# A nanobody on the helical face of a rubrerythrin domain

## The starting interface

The starting design was a nanobody of 122 residues, set against a helical face of its target, a rubrerythrin diiron-binding domain-containing protein from unclassified Candidatus Omnitrophota.

The target sequence, possibly a single domain of that protein: MNILDHAMQIEKEGEQIYREFATASPSEELSTVFNWLADAELRHFELFRSMKDQQFPALEESPLLENVVNVFQKIKENKDHNSFKSNKGDVYKRALSIEEKMAAFYNEKAEESDDANKKEIFKKIALEEKRHQHIIENIINLVNNPEIWIKEGKFREILDFYPL

The starting nanobody: QVQLQESGGGLVQAGGSLRLSCAASGRTYIIYIMGWFRQAPGKEREFVAAVEWFMGDTYNADSVKGRFTISRDNAKNTVSLQMNSLKPEDTAVYYCAASRRESIDEEDFDYWGQGTQVTVSS

In silico complex, binder last:
Amino acid sequence: MNILDHAMQIEKEGEQIYREFATASPSEELSTVFNWLADAELRHFELFRSMKDQQFPALEESPLLENVVNVFQKIKENKDHNSFKSNKGDVYKRALSIEEKMAAFYNEKAEESDDANKKEIFKKIALEEKRHQHIIENIINLVNNPEIWIKEGKFREILDFYPL
Amino acid sequence: QVQLQESGGGLVQAGGSLRLSCAASGRTYIIYIMGWFRQAPGKEREFVAAVEWFMGDTYNADSVKGRFTISRDNAKNTVSLQMNSLKPEDTAVYYCAASRRESIDEEDFDYWGQGTQVTVSS
């Protein structure tokens, strides 16, 4: 399987996992975040499909991190924090594992690439997958220990992974 | 829950080939690793081969390297084991197994098939 077909396959599977999480989530806030993550993976799929046709569209900066932080801020302001506690933290760890593997894969392919256009795209997508990792880590912390998550308020640190 | 169903076992002459398949159904997105173990009569069950479910990295026991190839079917929730250059010592019941952890240690496999017999005659 060539690299682009492989990338398209793993991005489509990533999208599907996040769609399933969104559907299964009892929280409208978390469902929204999961759907945004799924949309990001679909956008990567479409980008790789364009690359198969020798097209290299610009990868525009996404407002994903800011949007997610805004949702997390609304969750923090919601005094019913125990409603977010669930046993789904272990299920969401599957997505964290997938994001770590995707980031590592795209960094490796960037280092192996002699084509400057492909190299740049792989690097940018690897960075976006790293941002997804931080979002998912935050969600895992929230559902495992909402009281600690609210008191510490560290979810804003995910913005540190936004490019300058 | 995940259910696993093996197919493809049978009788083959030494030097021959067989292809085993294992279909996964249910909540398959929780699977990290899927693979094959085997148990010959009077012996402990042993690891044969596994594939990391998402990225497709493969692991093979030393005893089958170069002869057995594990793969994931892109279109299905299916793992296949291509067994070439079969030897009488490959005779065993082959079990498909799946793990919810990134480990190939037998004790970390949570889901098991019923097994399929592979018999290699001299």
């Amino acid at each position: 399987m060539n690299i682009l077909d492989h990338a398209m396959q793993i991005e489509k599977e990533g999208e599907q996992i996040y769609r399933e999480f969104a559907t299964a989530s009892p929280s409208e806030e978390l469902s929204t975040v999961f759907n945004w993550l799924a949309d990001a993976e679909l956008r990567h799929f479409e980008l790789f499909r364009s690359m198969k046709d020798q097209q290299f569209p610009a990868l525009e900066e996404s407002p994903l991190l800011e949007n997610v932080v805004n949702v997390f801020q609304k969750i923090k302001e919601n005094k019913d924090h125990n409603s977010f506690k669930s046993n789904k933290g272990d299920v969401y760890k599957r997505a964290l594992s997938i994001e770590e593997k995707m980031a590592a894969f795209y960094n490796e392919k960037a280092e192996e690439s002699d084509d400057a256009n492909k190299k740049e795209i792989f690097k940018k997508i690897a960075l976006e997958e790293k941002r997804h990792q931080h979002i998912i880590e935050n969600i895992i912390n929230l559902v495992n220990n909402p009281e600690i998550w609210i008191k510490e308020g560290k979810f804003r640190e995910i913005l540190d992974f936004y490019p300058l | 829950q995940v259910q696993l169903q093996e197919s493809g076992g049978g009788l083959v002459q030494a030097g021959g080939s067989l292809r085993l398949s294992c279909a996964a159904s249910g909540r398959t997105y929780i699977i990290y690793i899927m693979g094959w173990f085997r148990q010959a009569p009077g012996k402990e069950r042993e690891f044969v081969a596994a594939v990391e479910w998402f990225m497709g990295d493969t692991y093979n026991a030393d005893s089958v390297k170069g002869r057995f190839t594990i793969s994931r079917d892109n279109a299905k929730n299916t793992v296949s084991l291509q067994m070439n250059s079969l030897k009488p010592e490959d005779t065993a019941v082959y079990y498909c197994a799946a793990s919810r952890r990134e480990s190939i240690d037998e004790e970390d496999f949570d889901y098991w098939g019923q097994g399929t017999q592979v018999t290699v005659s001299s």

Every structure here was predicted, and every effect on binding was inferred from those models rather than measured. Residues are numbered sequentially along each chain, without an antibody numbering scheme.

In CDR1, Tyr29 rested against target Glu20, Phe21 and Val91, the Ile31 backbone hydrogen-bonded to target Arg94, and Tyr32 lay along target Arg94 and Ser97. In CDR2, Phe54 and Met55 covered a largely nonpolar patch including target Ile10, Ile98, Met102 and Phe105. Salt bridges joined binder Glu52 to target Arg94, CDR3's Glu102 to target Lys101, and framework Arg72 to target Glu13.

## The tip of CDR2

The first design carried Trp53Ile, and its modelled interface was plausibly more stable than the starting one. Both side chains only grazed target Arg94. Elsewhere, binder Tyr32 gained a hydrogen bond to the Arg94 backbone, while binder Arg72 lost its salt bridge. Removing a bulky ring that made little contact may have let the loops settle. This design became the running best.

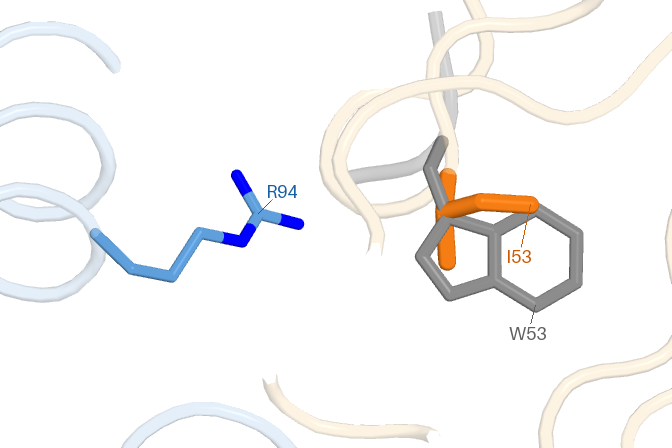
Trp53Ile beside target Arg94, with the old side chain in gray, the new one in orange and the target in blue. Only one of the repeated predictions is pictured each time, with dashes for its possible hydrogen bonds; the text goes by what most predictions agree on, which may be fewer bonds.

Next door, Phe54Leu had a favorable predicted binding outlook. Leucine kept the contacts with target Ile10, Glu13 and Ile98, gave up Ile17 and Met102, and reached Lys101. The binder's Met55 backbone gained a hydrogen bond to target His6, and its Arg72 bridge returned, although Tyr32 lost its new hydrogen bond and Glu52 lost its bridge and its packing against target Lys101. A compact hydrophobic side chain perhaps seated the loop better. Leu54 was carried forward.

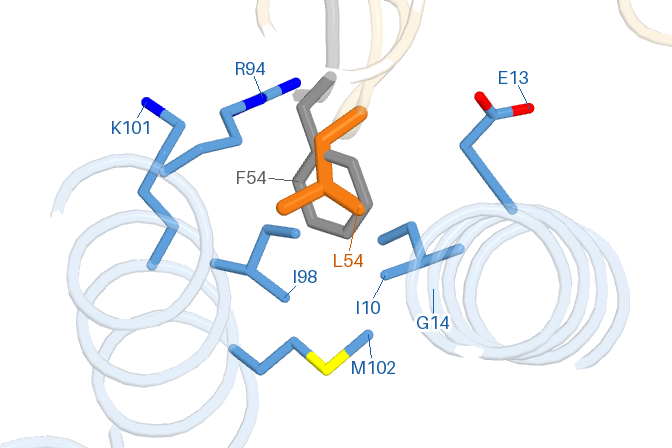
Phe54Leu among target residues including Ile10, Glu13, Ile98, Lys101 and Met102.

## Around the target's Arg94 and Lys101

In the Tyr32Phe variant, the binder's predicted hold was far weaker. Either ring lay against target Arg94 and Ser97, so the contacts did not explain the drop. The chemical difference was just a hydroxyl, which suggested that it mattered even though the running best showed no steady hydrogen bond from it. Tyrosine stayed.

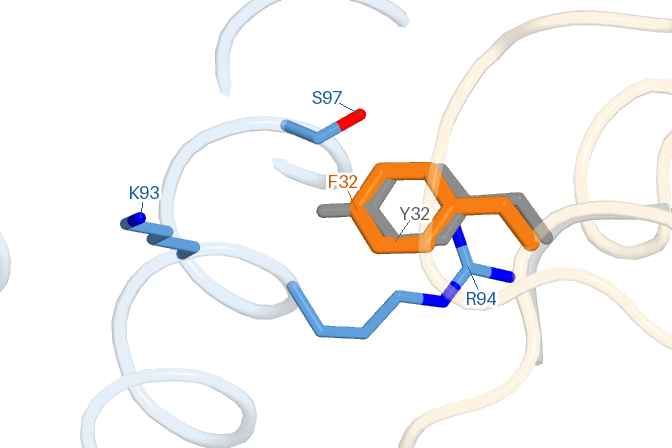
Tyr32Phe beside target Lys93, Arg94 and Ser97.

With Ile31Val, Glu52Asp and Arg100Asp together, predicted binding increased. Position 31 kept its backbone hydrogen bond to target Arg94. Where Glu52 had only skimmed target Arg94 and Lys101, the shorter Asp52 formed a salt bridge with Lys101. In CDR3, Arg100 had brushed target Asp90, whereas Asp100 made no lasting contact. Binder Leu54 lost touch with target Lys101, and the Arg72 bridge disappeared again. Added negative charge could suit this basic stretch of helix, but no single replacement could be credited. All three entered the running best.

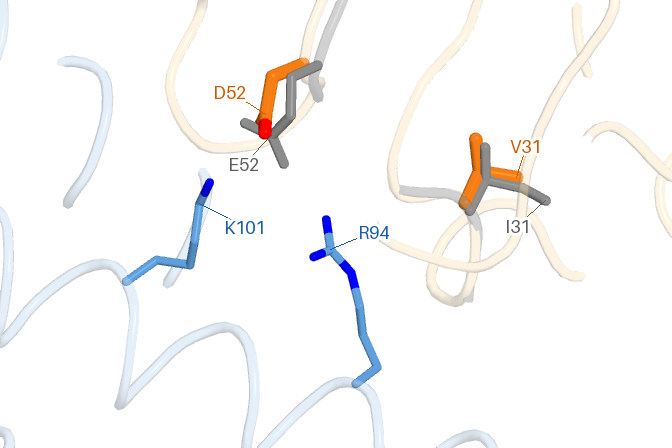
Glu52Asp and Ile31Val, with target Arg94 and Lys101.

After Tyr32Phe, Leu54Phe and Glu102Asp, the predicted interface was plausibly much less stable. By now Tyr32 hydrogen-bonded to the backbone of target Lys93, which phenylalanine could not do, although its ring did reach target Lys101. Phe54 spread onto target Gly14, Ile17 and Met102, and Asp102 kept the bridge to Lys101 but lost the packing. Binder Arg27 and Ile30 also let go of target Asp90. Phenylalanine at 32 or 54 had already fared worse in single comparisons, so the cost of Asp102 remained unknown. None was kept.

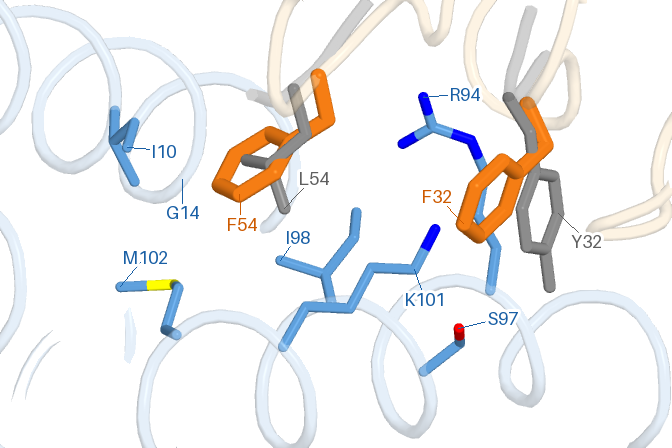
Leu54Phe and Tyr32Phe among target residues including Ile10, Arg94, Ser97, Ile98 and Met102.

For Val31Ile, the predicted outlook was neutral. The backbone hydrogen bond to target Arg94 persisted, as one might expect of a bond that does not use the side chain, and binder Arg72 regained its bridge. Valine was therefore unlikely to have driven the earlier joint gain, though it remained in the running best.

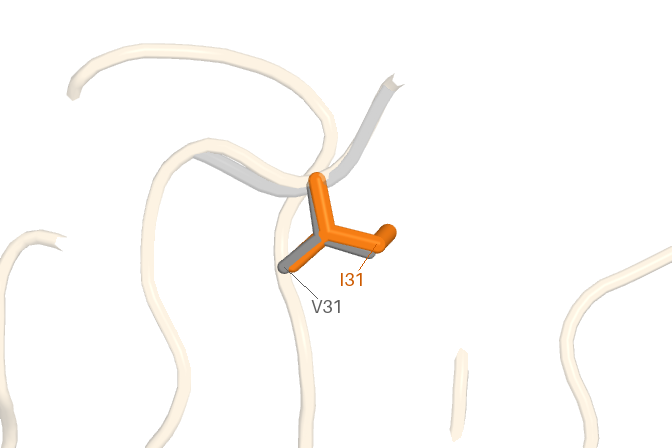
Val31Ile, with no target residue close enough to be drawn.

## Across CDR1 and CDR2

With Arg27Gly, Tyr32Thr and Leu54Phe, the expected hold was far weaker. The complex could not be modelled reliably, so the new contacts were unknown. In the running best, Arg27 formed a salt bridge with target Asp90, Tyr32 supplied a ring and a hydrogen bond, and Leu54 sat on the nonpolar patch. Glycine has no charge and threonine lacks tyrosine's reach, but the blame could not be divided. The design was dropped.

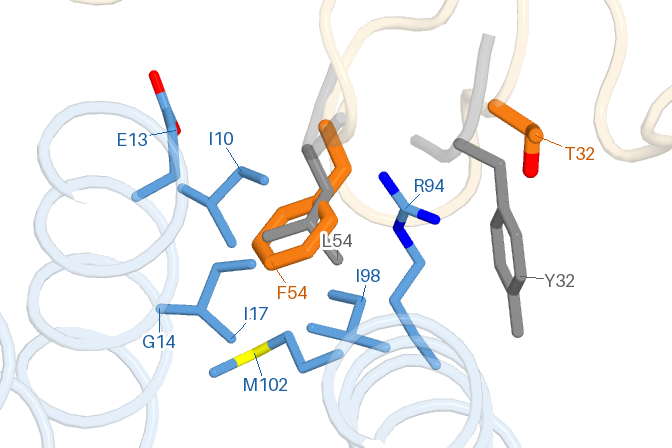
Leu54Phe and Tyr32Thr, with target residues including Ile10, Glu13, Arg94 and Ile98.

Arg27Asn, Leu54Met and Met55Tyr brought a large decrease in predicted binding. Again, no trustworthy placement emerged. Neutral asparagine could not reproduce the bridge to target Asp90, and both residues covering target Ile10 changed shape, with a rigid ring replacing the flexible methionine beside target Lys101 and Phe105. Any of these might have contributed, and the running best stood.

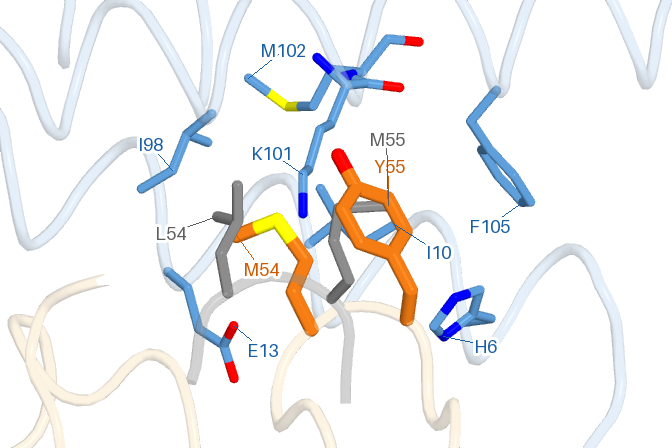
Leu54Met and Met55Tyr near target residues including His6, Ile10, Ile98 and Phe105.

## The middle of CDR1

After Val31Ala, the modelled interface was plausibly about as stable as before. Even alanine preserved the backbone bond to target Arg94, while framework Arg72 and Asn74 picked up target Glu13 and Gln16, respectively. Position 31 seemed to work through its main chain. Valine was retained.

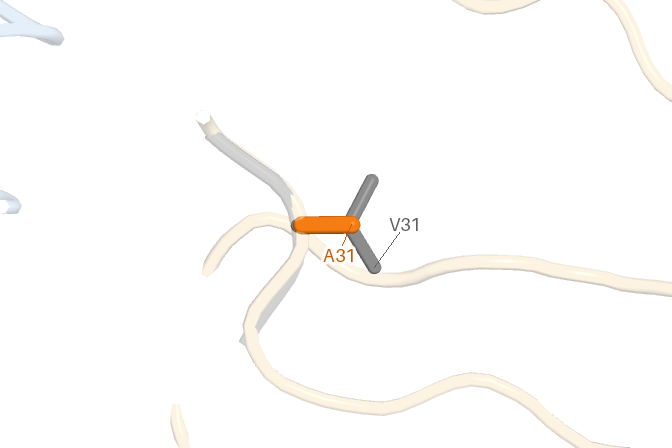
Val31Ala, with no target residue near enough to appear.

The predicted outlook for Ile33Tyr was positive. Isoleucine had made no steady contact, whereas tyrosine hydrogen-bonded to target Lys101, presumably because its longer side chain put a hydroxyl within reach. Binder Glu102 also gained a hydrogen bond to target Ser97, and Arg72 bridged to target Glu13. This became the running best.

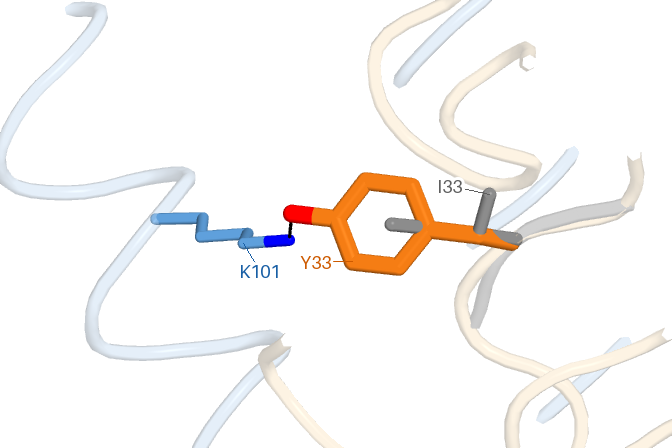
Ile33Tyr beside target Lys101.

## The patch around the target's Ile10

In the Leu54Arg variant, the computed hold was much weaker. Leucine had nestled against target Ile10, Glu13, Ile98 and Lys101, but with arginine the binder's position became uncertain. Despite the nearby glutamate, a long, charged side chain was probably a poor match for this mostly greasy surface. Leucine stayed.

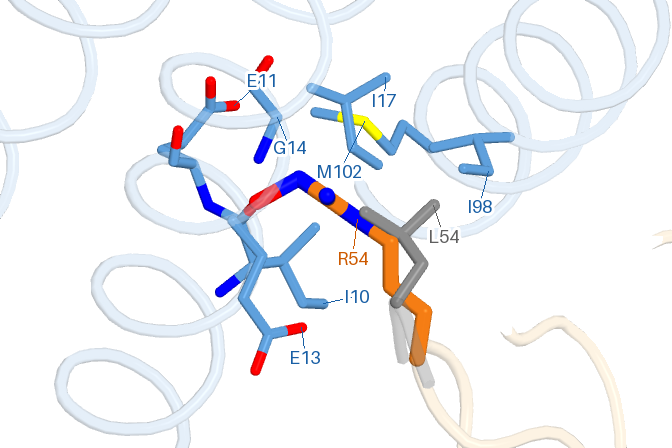
Leu54Arg with target residues including Ile10, Glu11, Glu13, Ile98 and Met102.

Met55Leu left predicted binding essentially unchanged. Leucine preserved the backbone bond to target His6 and the contacts with Ile10 and Lys101. It lost target Phe105, while binder Leu54 gained target Met102. Either aliphatic side chain appeared adequate, and methionine remained.

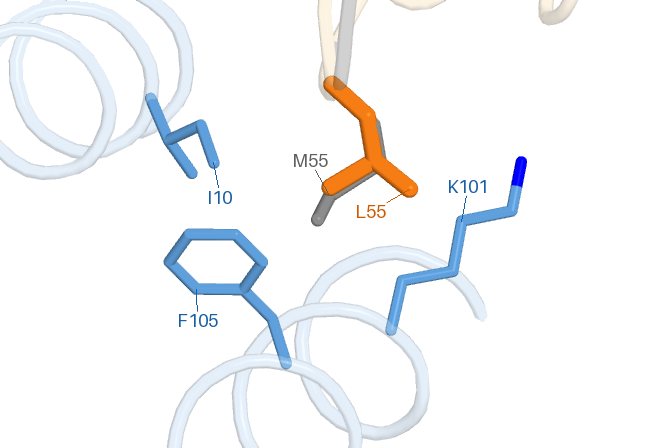
Met55Leu beside target Ile10, Lys101 and Phe105.

## The flanking positions of both loops

After Tyr29Lys, the predicted interface was plausibly far less stable. Tyrosine had leaned on target Glu20 and Phe21, but lysine found no steady partner, and the binder shifted. Its Arg27 moved away from the like-charged target Lys88 but lost target Asp90, and its Val31 lost the bond to target Arg94. New contacts from binder Asp52 to target Arg94, and from Met55 to target Ile98 and Met102, did not compensate. The ring probably helped position CDR1, and it was retained.

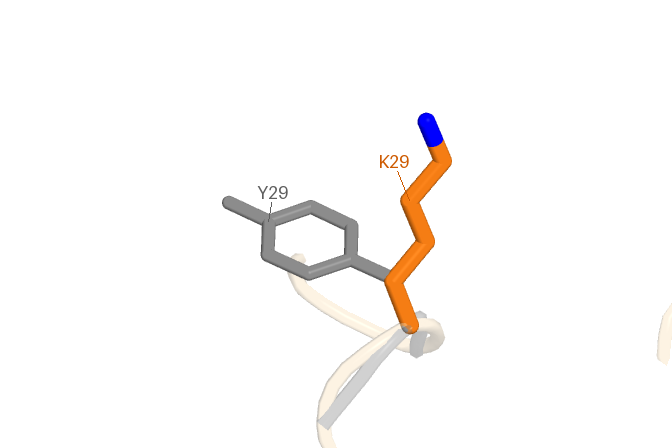
Tyr29Lys with the old binder laid onto the new pose and no target residue close enough to be drawn.

For Ile53Glu, the computed outlook was neutral. Both residues only brushed target Glu13 and Arg94, and framework Lys76 gained a contact with target Gln16. Indifference to charge fitted the idea that position 53 mainly benefited from shedding tryptophan's bulk. Isoleucine stayed.

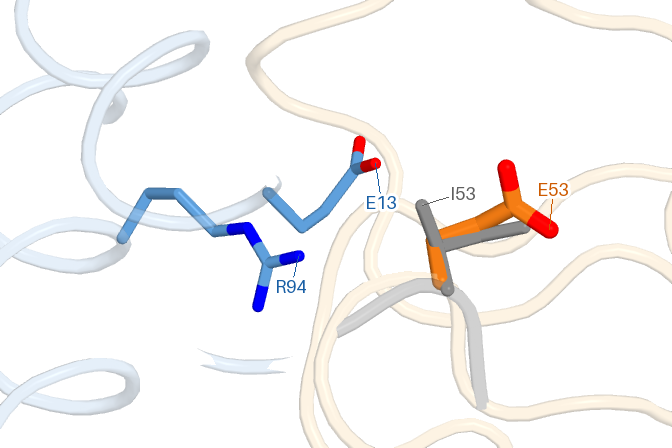
Ile53Glu near target Glu13 and Arg94.

With Thr28Ser, Tyr33Leu and Leu54Pro, the predicted hold was far weaker. No dependable arrangement of the complex was found. Thr28 had only grazed target Glu20, but leucine could not supply Tyr33's hydrogen bond to target Lys101, and proline might have distorted CDR2 and reduced its cover of the nonpolar patch. These effects could not be separated, and the design was discarded.

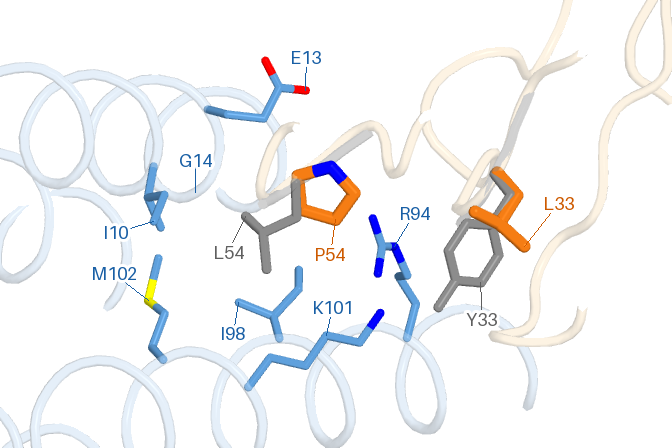
Leu54Pro and Tyr33Leu laid onto the earlier design's pose, with target residues including Ile10, Ile98 and Lys101.

## The whole interface

The best design overall combined Ile31Val, Ile33Tyr, Glu52Asp, Trp53Ile, Phe54Leu and Arg100Asp. It was predicted to bind far better than the start, with a confidently modelled interface.

Its sequence: QVQLQESGGGLVQAGGSLRLSCAASGRTYIVYYMGWFRQAPGKEREFVAAVDILMGDTYNADSVKGRFTISRDNAKNTVSLQMNSLKPEDTAVYYCAASDRESIDEEDFDYWGQGTQVTVSS

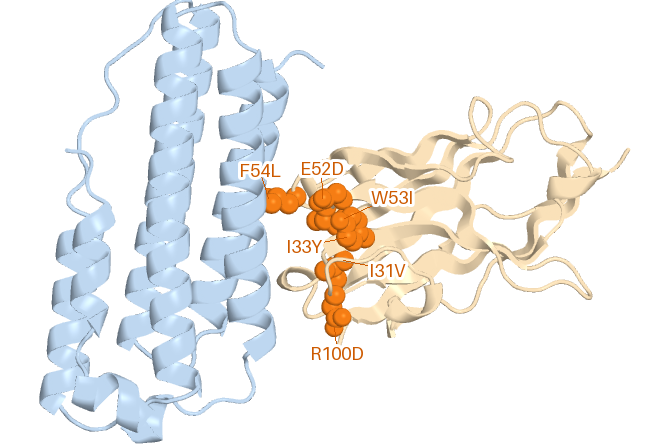
The final complex, with the target in pale blue, the binder in pale orange and the side chains changed from the start as orange spheres.

What did this target want from a binder? In CDR1, the predictions favored tyrosine at 29 against target Glu20 and Phe21, at 32 along target Lys93, Arg94 and Ser97, and at 33 toward target Lys101. In CDR2, they favored leucine at 54 and methionine or leucine at 55 over the patch around target Ile10. Binder Asp52 and Glu102 paired with target Lys101, and binder Arg27 with target Asp90, though none of these was tested alone.

Position 31 accepted alanine, valine or isoleucine, and position 53 accepted isoleucine or glutamate, while the framework Arg72 bridge came and went without tracking the outcome. The predictions argued against tryptophan at 53, phenylalanine or arginine at 54, lysine at 29, and removing the hydroxyl from Tyr32.